User: What surface does this nanobody cover on its target, a DUF59 domain-containing protein from Lactobacillales?

Target sequence: MSDSLNELPTEQQIMNERILEQLELVIDPELGIDIVNLGLVYQVEYREQNIAYVLMTLTTPACPLADIIFDEVDKAVKSLEEVDEVELELSFYPPWQPDRMSRYARIALGFSG

Starting nanobody: QVQLVESGGGVVQTGDSLMLSCTVSGHTSGIEAYGWFRQTPRKQREFVAAIRSKLRITIYGNSVKGRFTVSRDNAKNMVYLRMNSLKPEDTAVYFCAVSDKFYPRPVPPSLWDYWGQGTQVTVSS

Folding the sequences together gives this model.
């Protein structure tokens, strides 16, 4: 019985985690917290043809600094040798809420959390 | 001046896939966003999808999310809309459009600068 193989992460899972780690380098310039801890990243997926898919939102649809965030996402994820292109999909459903922030982010921003 | 020409429309059955194309020509250096809208006789133009010129940043209308994919071929100045799992409700005239700004959200048709003439998609039940 080969139970040990069922406990190992797949190549997909390894790459998804590495993409998330790169996204932790992307700082929201207004809040000073990375977009992962802010709860802005809904999904990542390493796909065929070395494409990294990122589903994310913004704290407000009218964010004037969104282009900075987009450029930094592209740059951070493409730093992985295994990623040739980033497909970033923006979604405002479900709408972002402050409870999506990690405890670290809530404490850093002065929430009692 | 920018010219847009859609193609790929037609009559298909429920559940089918279809790919629309839009050829963009003329003075294209200022384009920041490419988009698809659709219109039925009883409704205003509905936002379908948009893609940013510079990066592969996409936005979809809720009614098409997960079923439609917008993409670009930058070298050919082409924009595509792949439509999967088509429903009779997707029946409409589909328009491509361009803007000198990319908005990170669905925005009304009035914020788009140049439009194609449209291509009909009809989905039979």
């Amino acid at each position: 019985m080969s139970d040990s193989l069922n406990e190992l992460p797949t190549e997909q899972q390894i790459m998804n985690e590495r993409i998330l780690e790169q996204l932790e380098l992307v700082i929201d310039p207004e809040l000073g917290i990375d977009i992962v801890n802010l709860g802005l990243v809904y999904q990542v997926e390493y796909r065929e043809q070395n494409i990294a898919y990122v589903l994310m939102t913004l704290t407000t649809p009218a964010c004037p600094l969104a282009d900075i965030i987009f450029d930094e996402v592209d740059k951070a994820v493409k730093s992985l040798e295994e990623v040739d292109e980033v497909e970033l999909e923006l979604s405002f459903y479900p709408p972002w809420q402050p409870d999506r922030m990690s405890r670290y982010a809530r404490i850093a921003l002065g929430f009692s959390g | 001046q920018v010219q847009l020409v859609e193609s790929g429309g037609g009559v298909v059955q429920t559940g089918d896939s279809l790919m629309l194309s839009c050829t963009v020509s003329g003075h294209t250096s200022g384009i920041e966003a490419y988009g698809w809208f659709r219109q039925t006789p009883r409704k205003q133009r509905e936002f379908v999808a948009a893609i940013r010129s510079k990066l592969r940043i996409t936005i979809y209308g809720n009614s098409v999310k997960g079923r439609f994919t917008v993409s670009r071929d930058n070298a050919k100045n082409m924009v595509y809309l792949r439509m999967n799992s088509l429903k009779p409700e997707d029946t409409a005239v589909y328009f491509c459009a361009v803007s000198d700004k990319f908005y990170p959200r669905p925005v009304p048709p009035s914020l788009w600068d140049y439009w194609g003439q449209g291509t009909q998609v009809t989905v039979s039940s």

Advisor: It covers a target strand running from E85 to S91, a helix bearing F70 and D74, and loop residues such as P61. The binder's CDR2 lies along the strand, helped by framework residues, while CDR3 reaches toward the loops. Numbering is sequential along each chain and follows no antibody scheme.

All structures and binding outcomes here are computed, not measured. Each mutant is compared with the reference, the best design up to that point, which is initially the starting nanobody.

User: What does R56D do in the binder's CDR2?

Advisor: Predicted binding is weaker. R56 forms a salt bridge with target E87 and a backbone hydrogen bond with target L88, whereas the mutant has no reliable pose. Aspartate would put a negative charge beside an acidic stretch of strand, so repulsion is a likely cause. R56 stays.

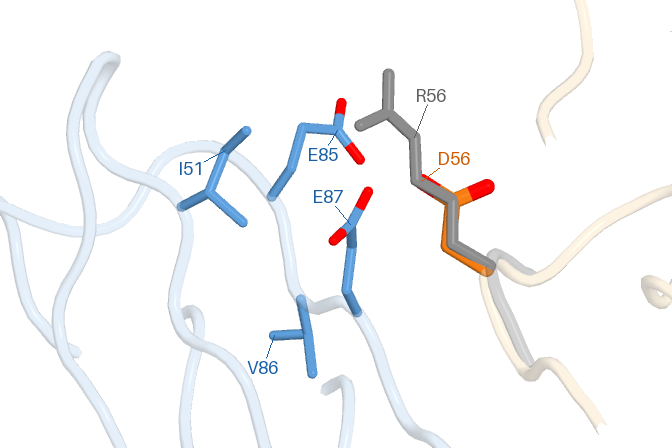
R56D laid onto the reference pose, with the old side chain gray, the new one orange, and target I51, E85, V86 and E87 blue. Only one of the repeated predictions is pictured each time, with dashes for its possible hydrogen bonds; some don't hold up in repeat predictions, and the text doesn't count them.

User: And K54Y, in the same loop?

Advisor: Predicted binding is about the same. Lysine only grazes target D71, and so does tyrosine. This position seems too peripheral for the choice between a charge and a ring to matter, and the reference keeps K54.

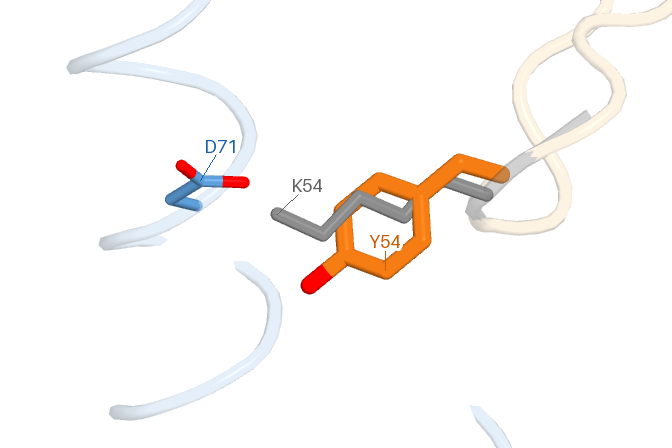
K54Y beside target D71.

User: How does P104E in CDR3 fare?

Advisor: It leaves predicted binding essentially level. Proline rests against target L58, A66 and F70. Glutamate keeps those contacts and reaches target L90, but brings its charge near target D67, while binder R105 loses its packing against target P61. Gains and losses may cancel, and the change is not kept.

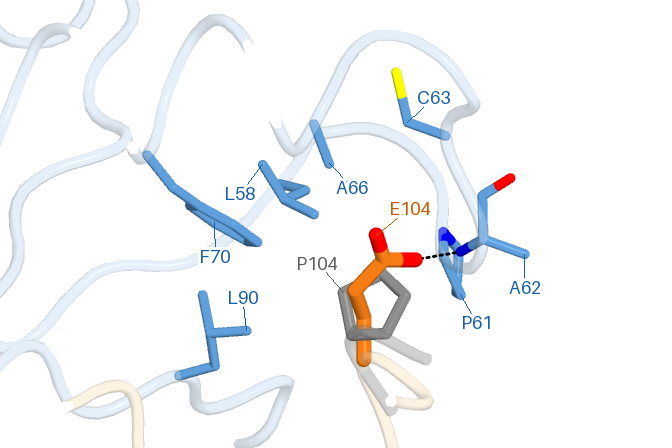
P104E among target L58, P61, A66, F70 and L90.

User: What about L55Y in CDR2?

Advisor: There is no clear shift in predicted binding. Leucine lies against F70 and D74 on the target helix. Tyrosine gives up F70, keeps D74, and both touches and hydrogen-bonds to D71. Trading a hydrophobic contact for a polar one appears to be an even exchange, so L55 remains.

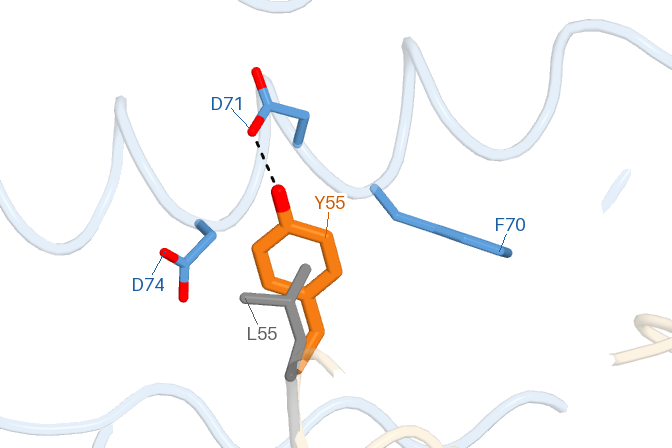
L55Y next to target F70, D71 and D74.

User: What happens with T58V, further along CDR2?

Advisor: Predicted binding is stronger, and this mutant becomes the reference. Threonine makes backbone hydrogen bonds with target L88 and L90. Valine preserves them and adds packing against target E87 and E89, although binder P104 loses contact with target F70.

Both residues are beta-branched, a shape suited to strands, but valine has a methyl in place of the hydroxyl. It probably sits better against the hydrocarbon stems of the glutamates.

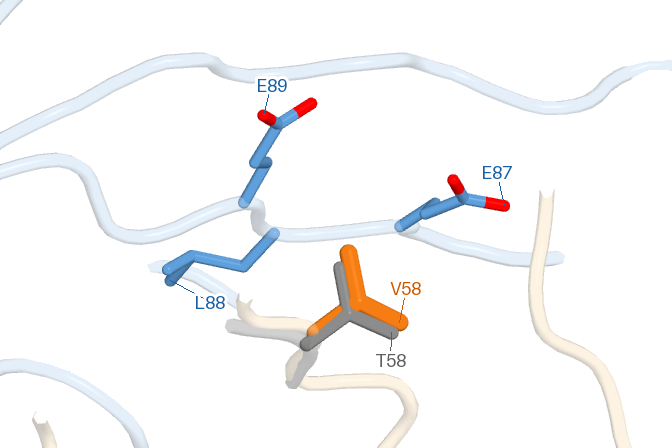
T58V alongside target E87, L88 and E89.

User: How does R56H compare with that reference?

Advisor: The two are about equal in predicted binding. In this reference, R56 lies against target E87 without a salt bridge and hydrogen-bonds to the backbone of target L88. Histidine does both. As it is mostly neutral, a positive charge seems optional here, even though aspartate is poorly tolerated. R56 is retained.

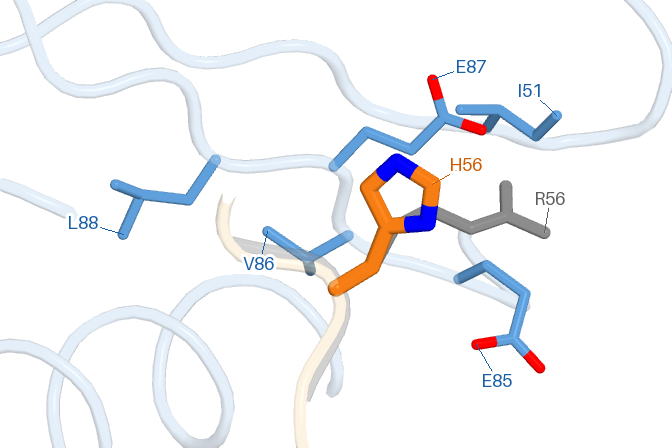
R56H near target I51, E85, V86, E87 and L88.

User: What does I57K do in CDR2?

Advisor: It makes predicted binding much weaker. Isoleucine nestles among target F70, L88 and L90, a hydrophobic patch between helix and strand. With lysine, no dependable pose emerges. Burying a charge among those side chains would be costly, which may explain the loss. I57 stays.

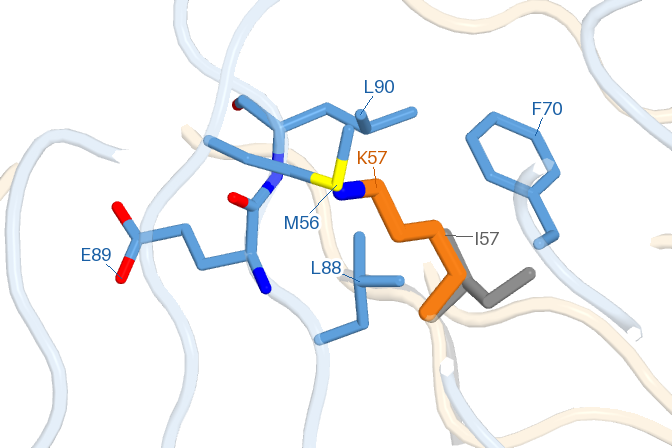
I57K laid onto the reference pose, with target M56, F70, L88, E89 and L90.

User: And reversing a charge in CDR3, with R105E?

Advisor: The mutant has stronger predicted binding and takes over as the reference. R105 at this stage leans on target F92, while glutamate touches both F92 and P61. No salt bridge appears, so the gain may come from a better fit against these loop residues rather than from the charge.

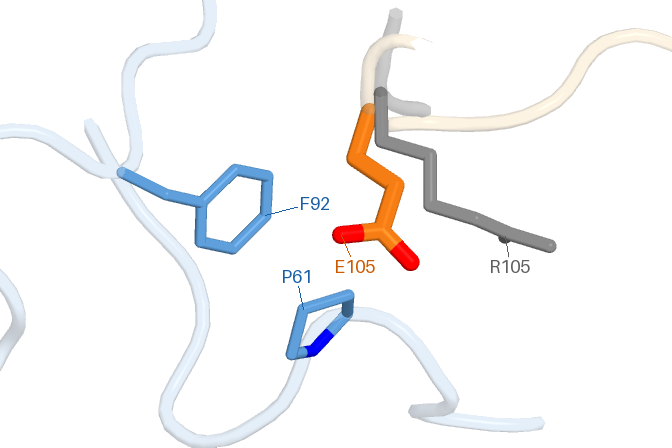
R105E with target P61 and F92.

User: Does A33G in CDR1 make a difference?

Advisor: Yes, predicted binding is weaker. Neither alanine nor glycine makes steady contact with the target, but binder F102 loses its contact with target L90. The alanine methyl may help support the binding loops, and glycine may leave them looser. A33 is kept.

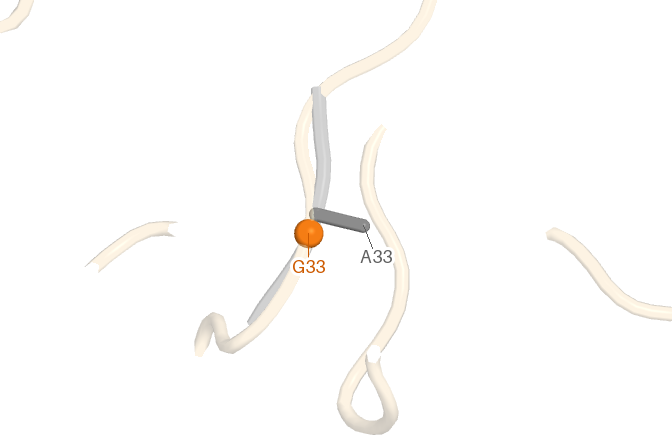
A33G, with no target residue close enough to be drawn.

User: What comes of R52S in CDR2?

Advisor: Predicted binding comes out stronger, so the reference gains S52. Arginine forms a salt bridge with target D67, whereas serine has no lasting target contact. The contacts do not explain the gain. An exposed salt bridge can be worth little once the costs of shedding water and fixing a long side chain are paid, which may apply here.

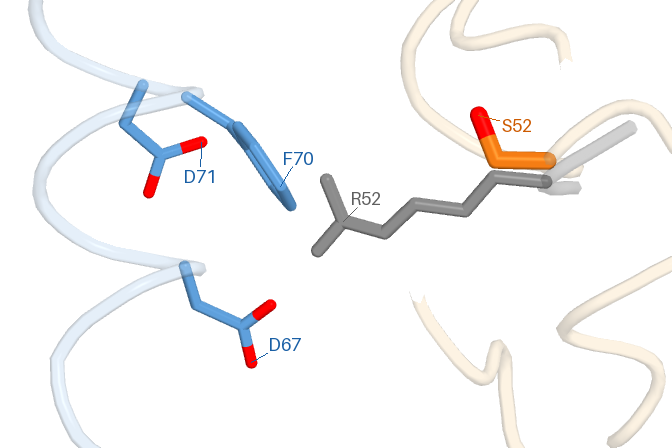
R52S near target D67, F70 and D71.

User: How about I59F, at the end of CDR2?

Advisor: Predicted binding weakens. Isoleucine sits against target L90. Phenylalanine keeps that contact and reaches target F92, but binder E105 loses its own contact with F92. The ring may be competing with CDR3 for space, and the change is dropped.

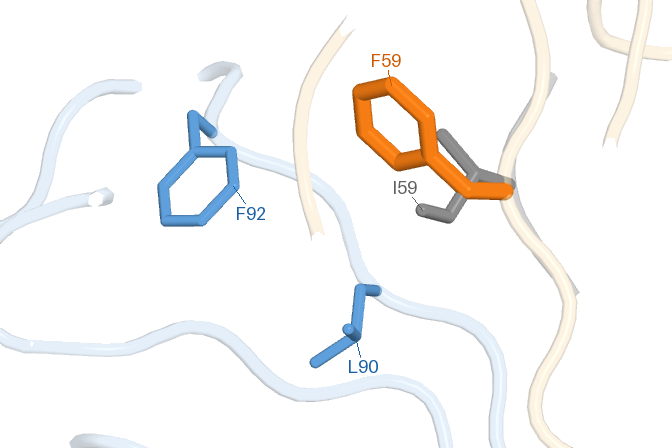
I59F with target L90 and F92.

User: What is the effect of D100L in CDR3?

Advisor: It gives stronger predicted binding and is carried forward in the reference. Neither residue touches the target steadily, so the contacts offer no explanation. Leucine might settle the shape of CDR3, or removing a negative charge might help near an acidic target, but both are conjecture.

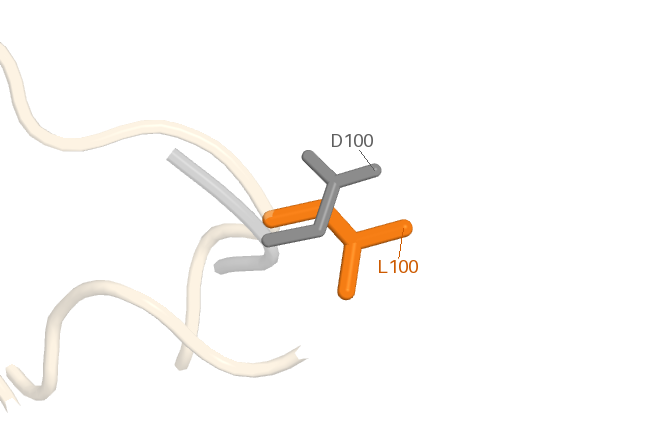
D100L, with no target residue near enough to be shown.

User: What does I59Y do?

Advisor: Predicted binding is far weaker. Where isoleucine sits firmly against target L90, tyrosine only brushes it. As with phenylalanine, a ring seems to fit poorly, and the hydroxyl may add a further cost beside a hydrophobic residue. The reference keeps I59.

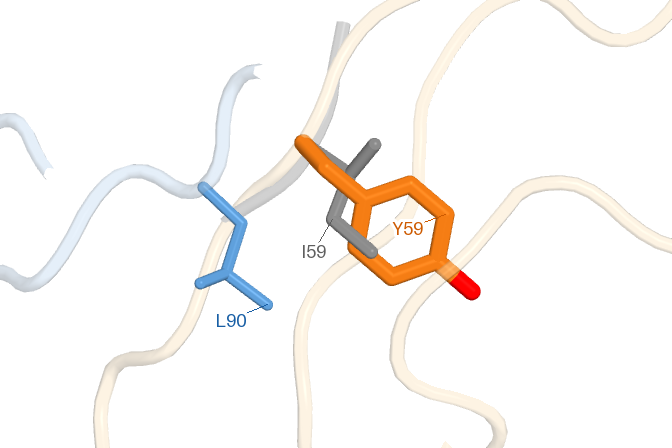
I59Y beside target L90.

User: And I59L?

Advisor: This mutant is weaker in predicted binding, so I59 stays. Leucine touches target L90 just as isoleucine does, and that alone cannot separate them. Of the residues tried here, only isoleucine is beta-branched, which may help hold the binder's strand in shape.

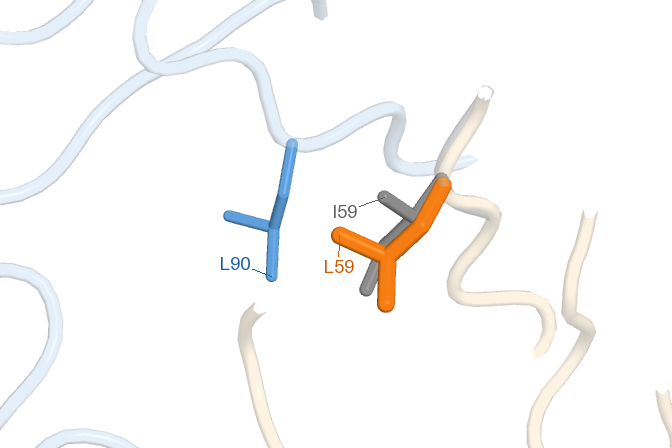
I59L against target L90.

User: How does I57F turn out?

Advisor: Much weaker binding is predicted. Isoleucine's contacts with target F70, L88 and L90 give way to a complex with no trustworthy pose. Phenylalanine is hydrophobic, so that property is apparently not enough, and its broad ring may not fit the space. The change is discarded.

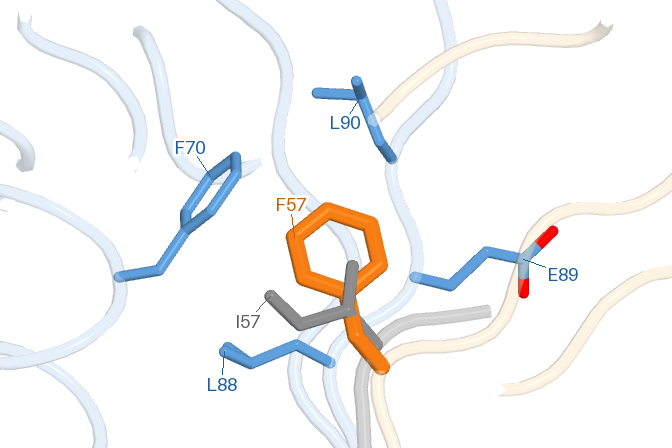
I57F with target F70, L88, E89 and L90.

User: What about E105L in CDR3?

Advisor: Predicted binding becomes far weaker, and E105 remains. Leucine touches target P61 and F92 as glutamate does, and binder F102 even gains contact with target F70, so the contacts leave the loss unexplained. Perhaps this position needs a long side chain whose polar tip can face water.

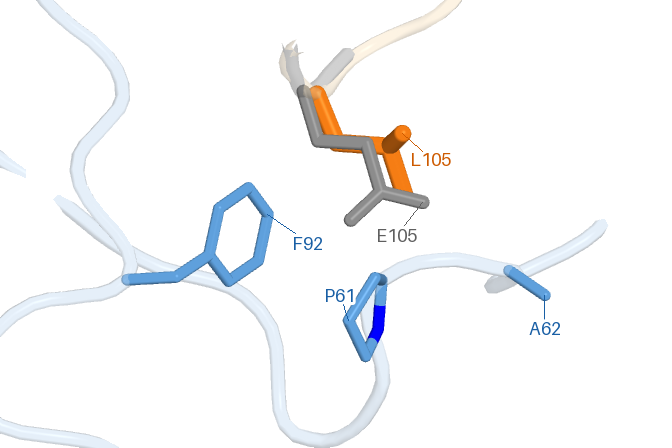
E105L near target P61, A62 and F92.

User: What happens if V58T restores the threonine?

Advisor: The result is weaker predicted binding. The backbone hydrogen bonds to target L88 and L90 survive, but valine's packing against target E87 and E89 disappears, and binder R56 loses its packing against E87 too. Valine wins the comparison in both directions, supporting the idea that its methyl improves the fit. V58 stays.

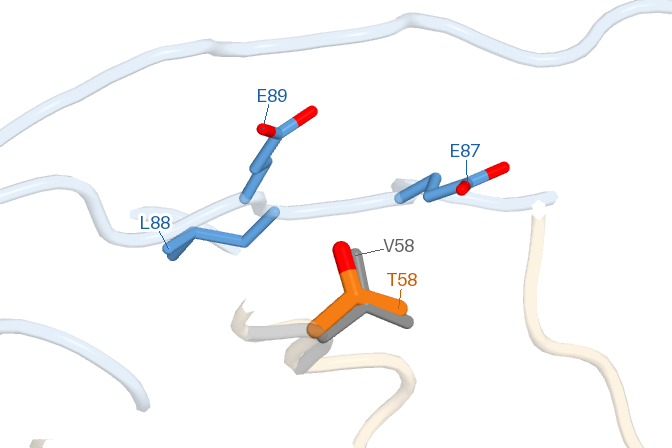
V58T alongside target E87, L88 and E89.

User: And restoring the arginine with E105R?

Advisor: Predicted binding is roughly unchanged. Arginine now touches both target P61 and F92, matching glutamate. Glutamate's earlier advantage therefore seems to depend on the rest of the binder, which has since gained S52 and L100. Either charge can serve here, and the reference keeps E105.

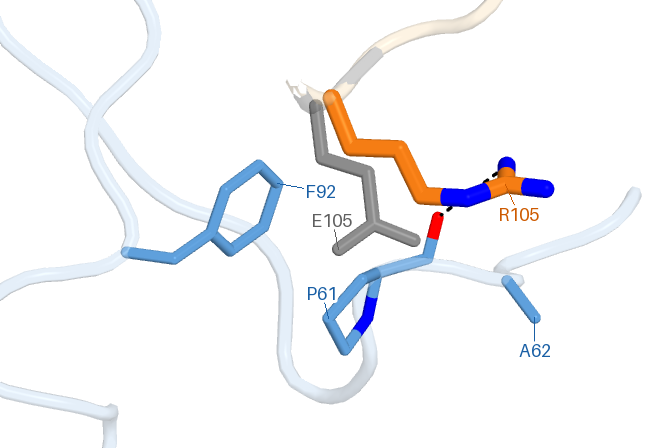
E105R near target P61, A62 and F92.

User: What does I57L do?

Advisor: It leaves predicted binding much weaker, and I57 is retained. Leucine meets the same target residues, F70, L88 and L90, so the cause is not a missing partner. The two side chains have the same size but branch at different points. Together with lysine and phenylalanine, this suggests that the site depends on isoleucine's particular shape.

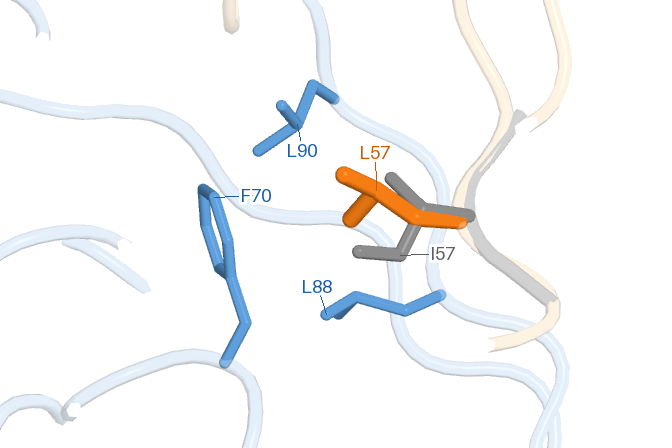
I57L among target F70, L88 and L90.

User: Which design is best overall?

Advisor: The one combining R52S, T58V, D100L and R105E. Its predicted binding is far stronger than that of the starting nanobody, and its interface is modelled with confidence.

Final sequence: QVQLVESGGGVVQTGDSLMLSCTVSGHTSGIEAYGWFRQTPRKQREFVAAISSKLRIVIYGNSVKGRFTVSRDNAKNMVYLRMNSLKPEDTAVYFCAVSLKFYPEPVPPSLWDYWGQGTQVTVSS

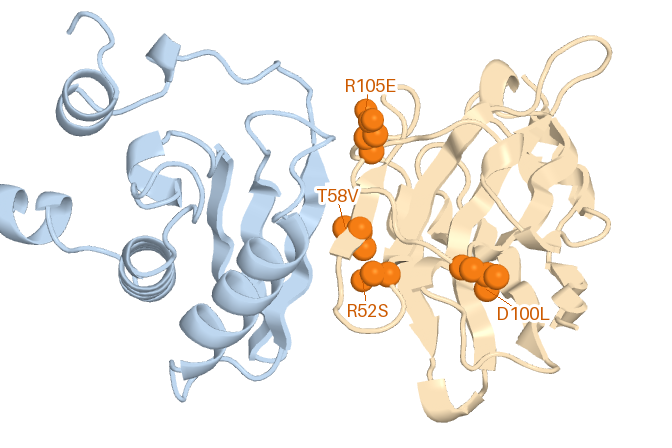
The final complex, with the target pale blue, the binder pale orange, and side chains that differ from the start as orange spheres.

User: So what does this target want from a binder?

Advisor: The predictions favor a CDR2 that pairs with the target strand, through backbone hydrogen bonds from binder positions 56 and 58 to target L88 and L90. Beta-branched hydrophobic side chains suit this stretch of the binder: I57 against target F70, L88 and L90, V58 against target E87 and E89, and I59 against target L90. Position 57 is the least forgiving.

Binder position 56 takes arginine or histidine, and in the final design R56 touches target E85 and forms a salt bridge with E87. Position 55 accepts leucine or tyrosine against the helix, and position 105 favors a long, charged side chain against target P61 and F92. Binder F102 meets target L90, while framework Y60 and K65 meet target E89 and S91, though none of these binder positions is tested. Serine at 52 and leucine at 100 are favored without steady target contact.

The predictions argue against aspartate at binder position 56, lysine at 57, leucine or aromatic rings at 57 and 59, threonine at 58, leucine at 105, and glycine at 33.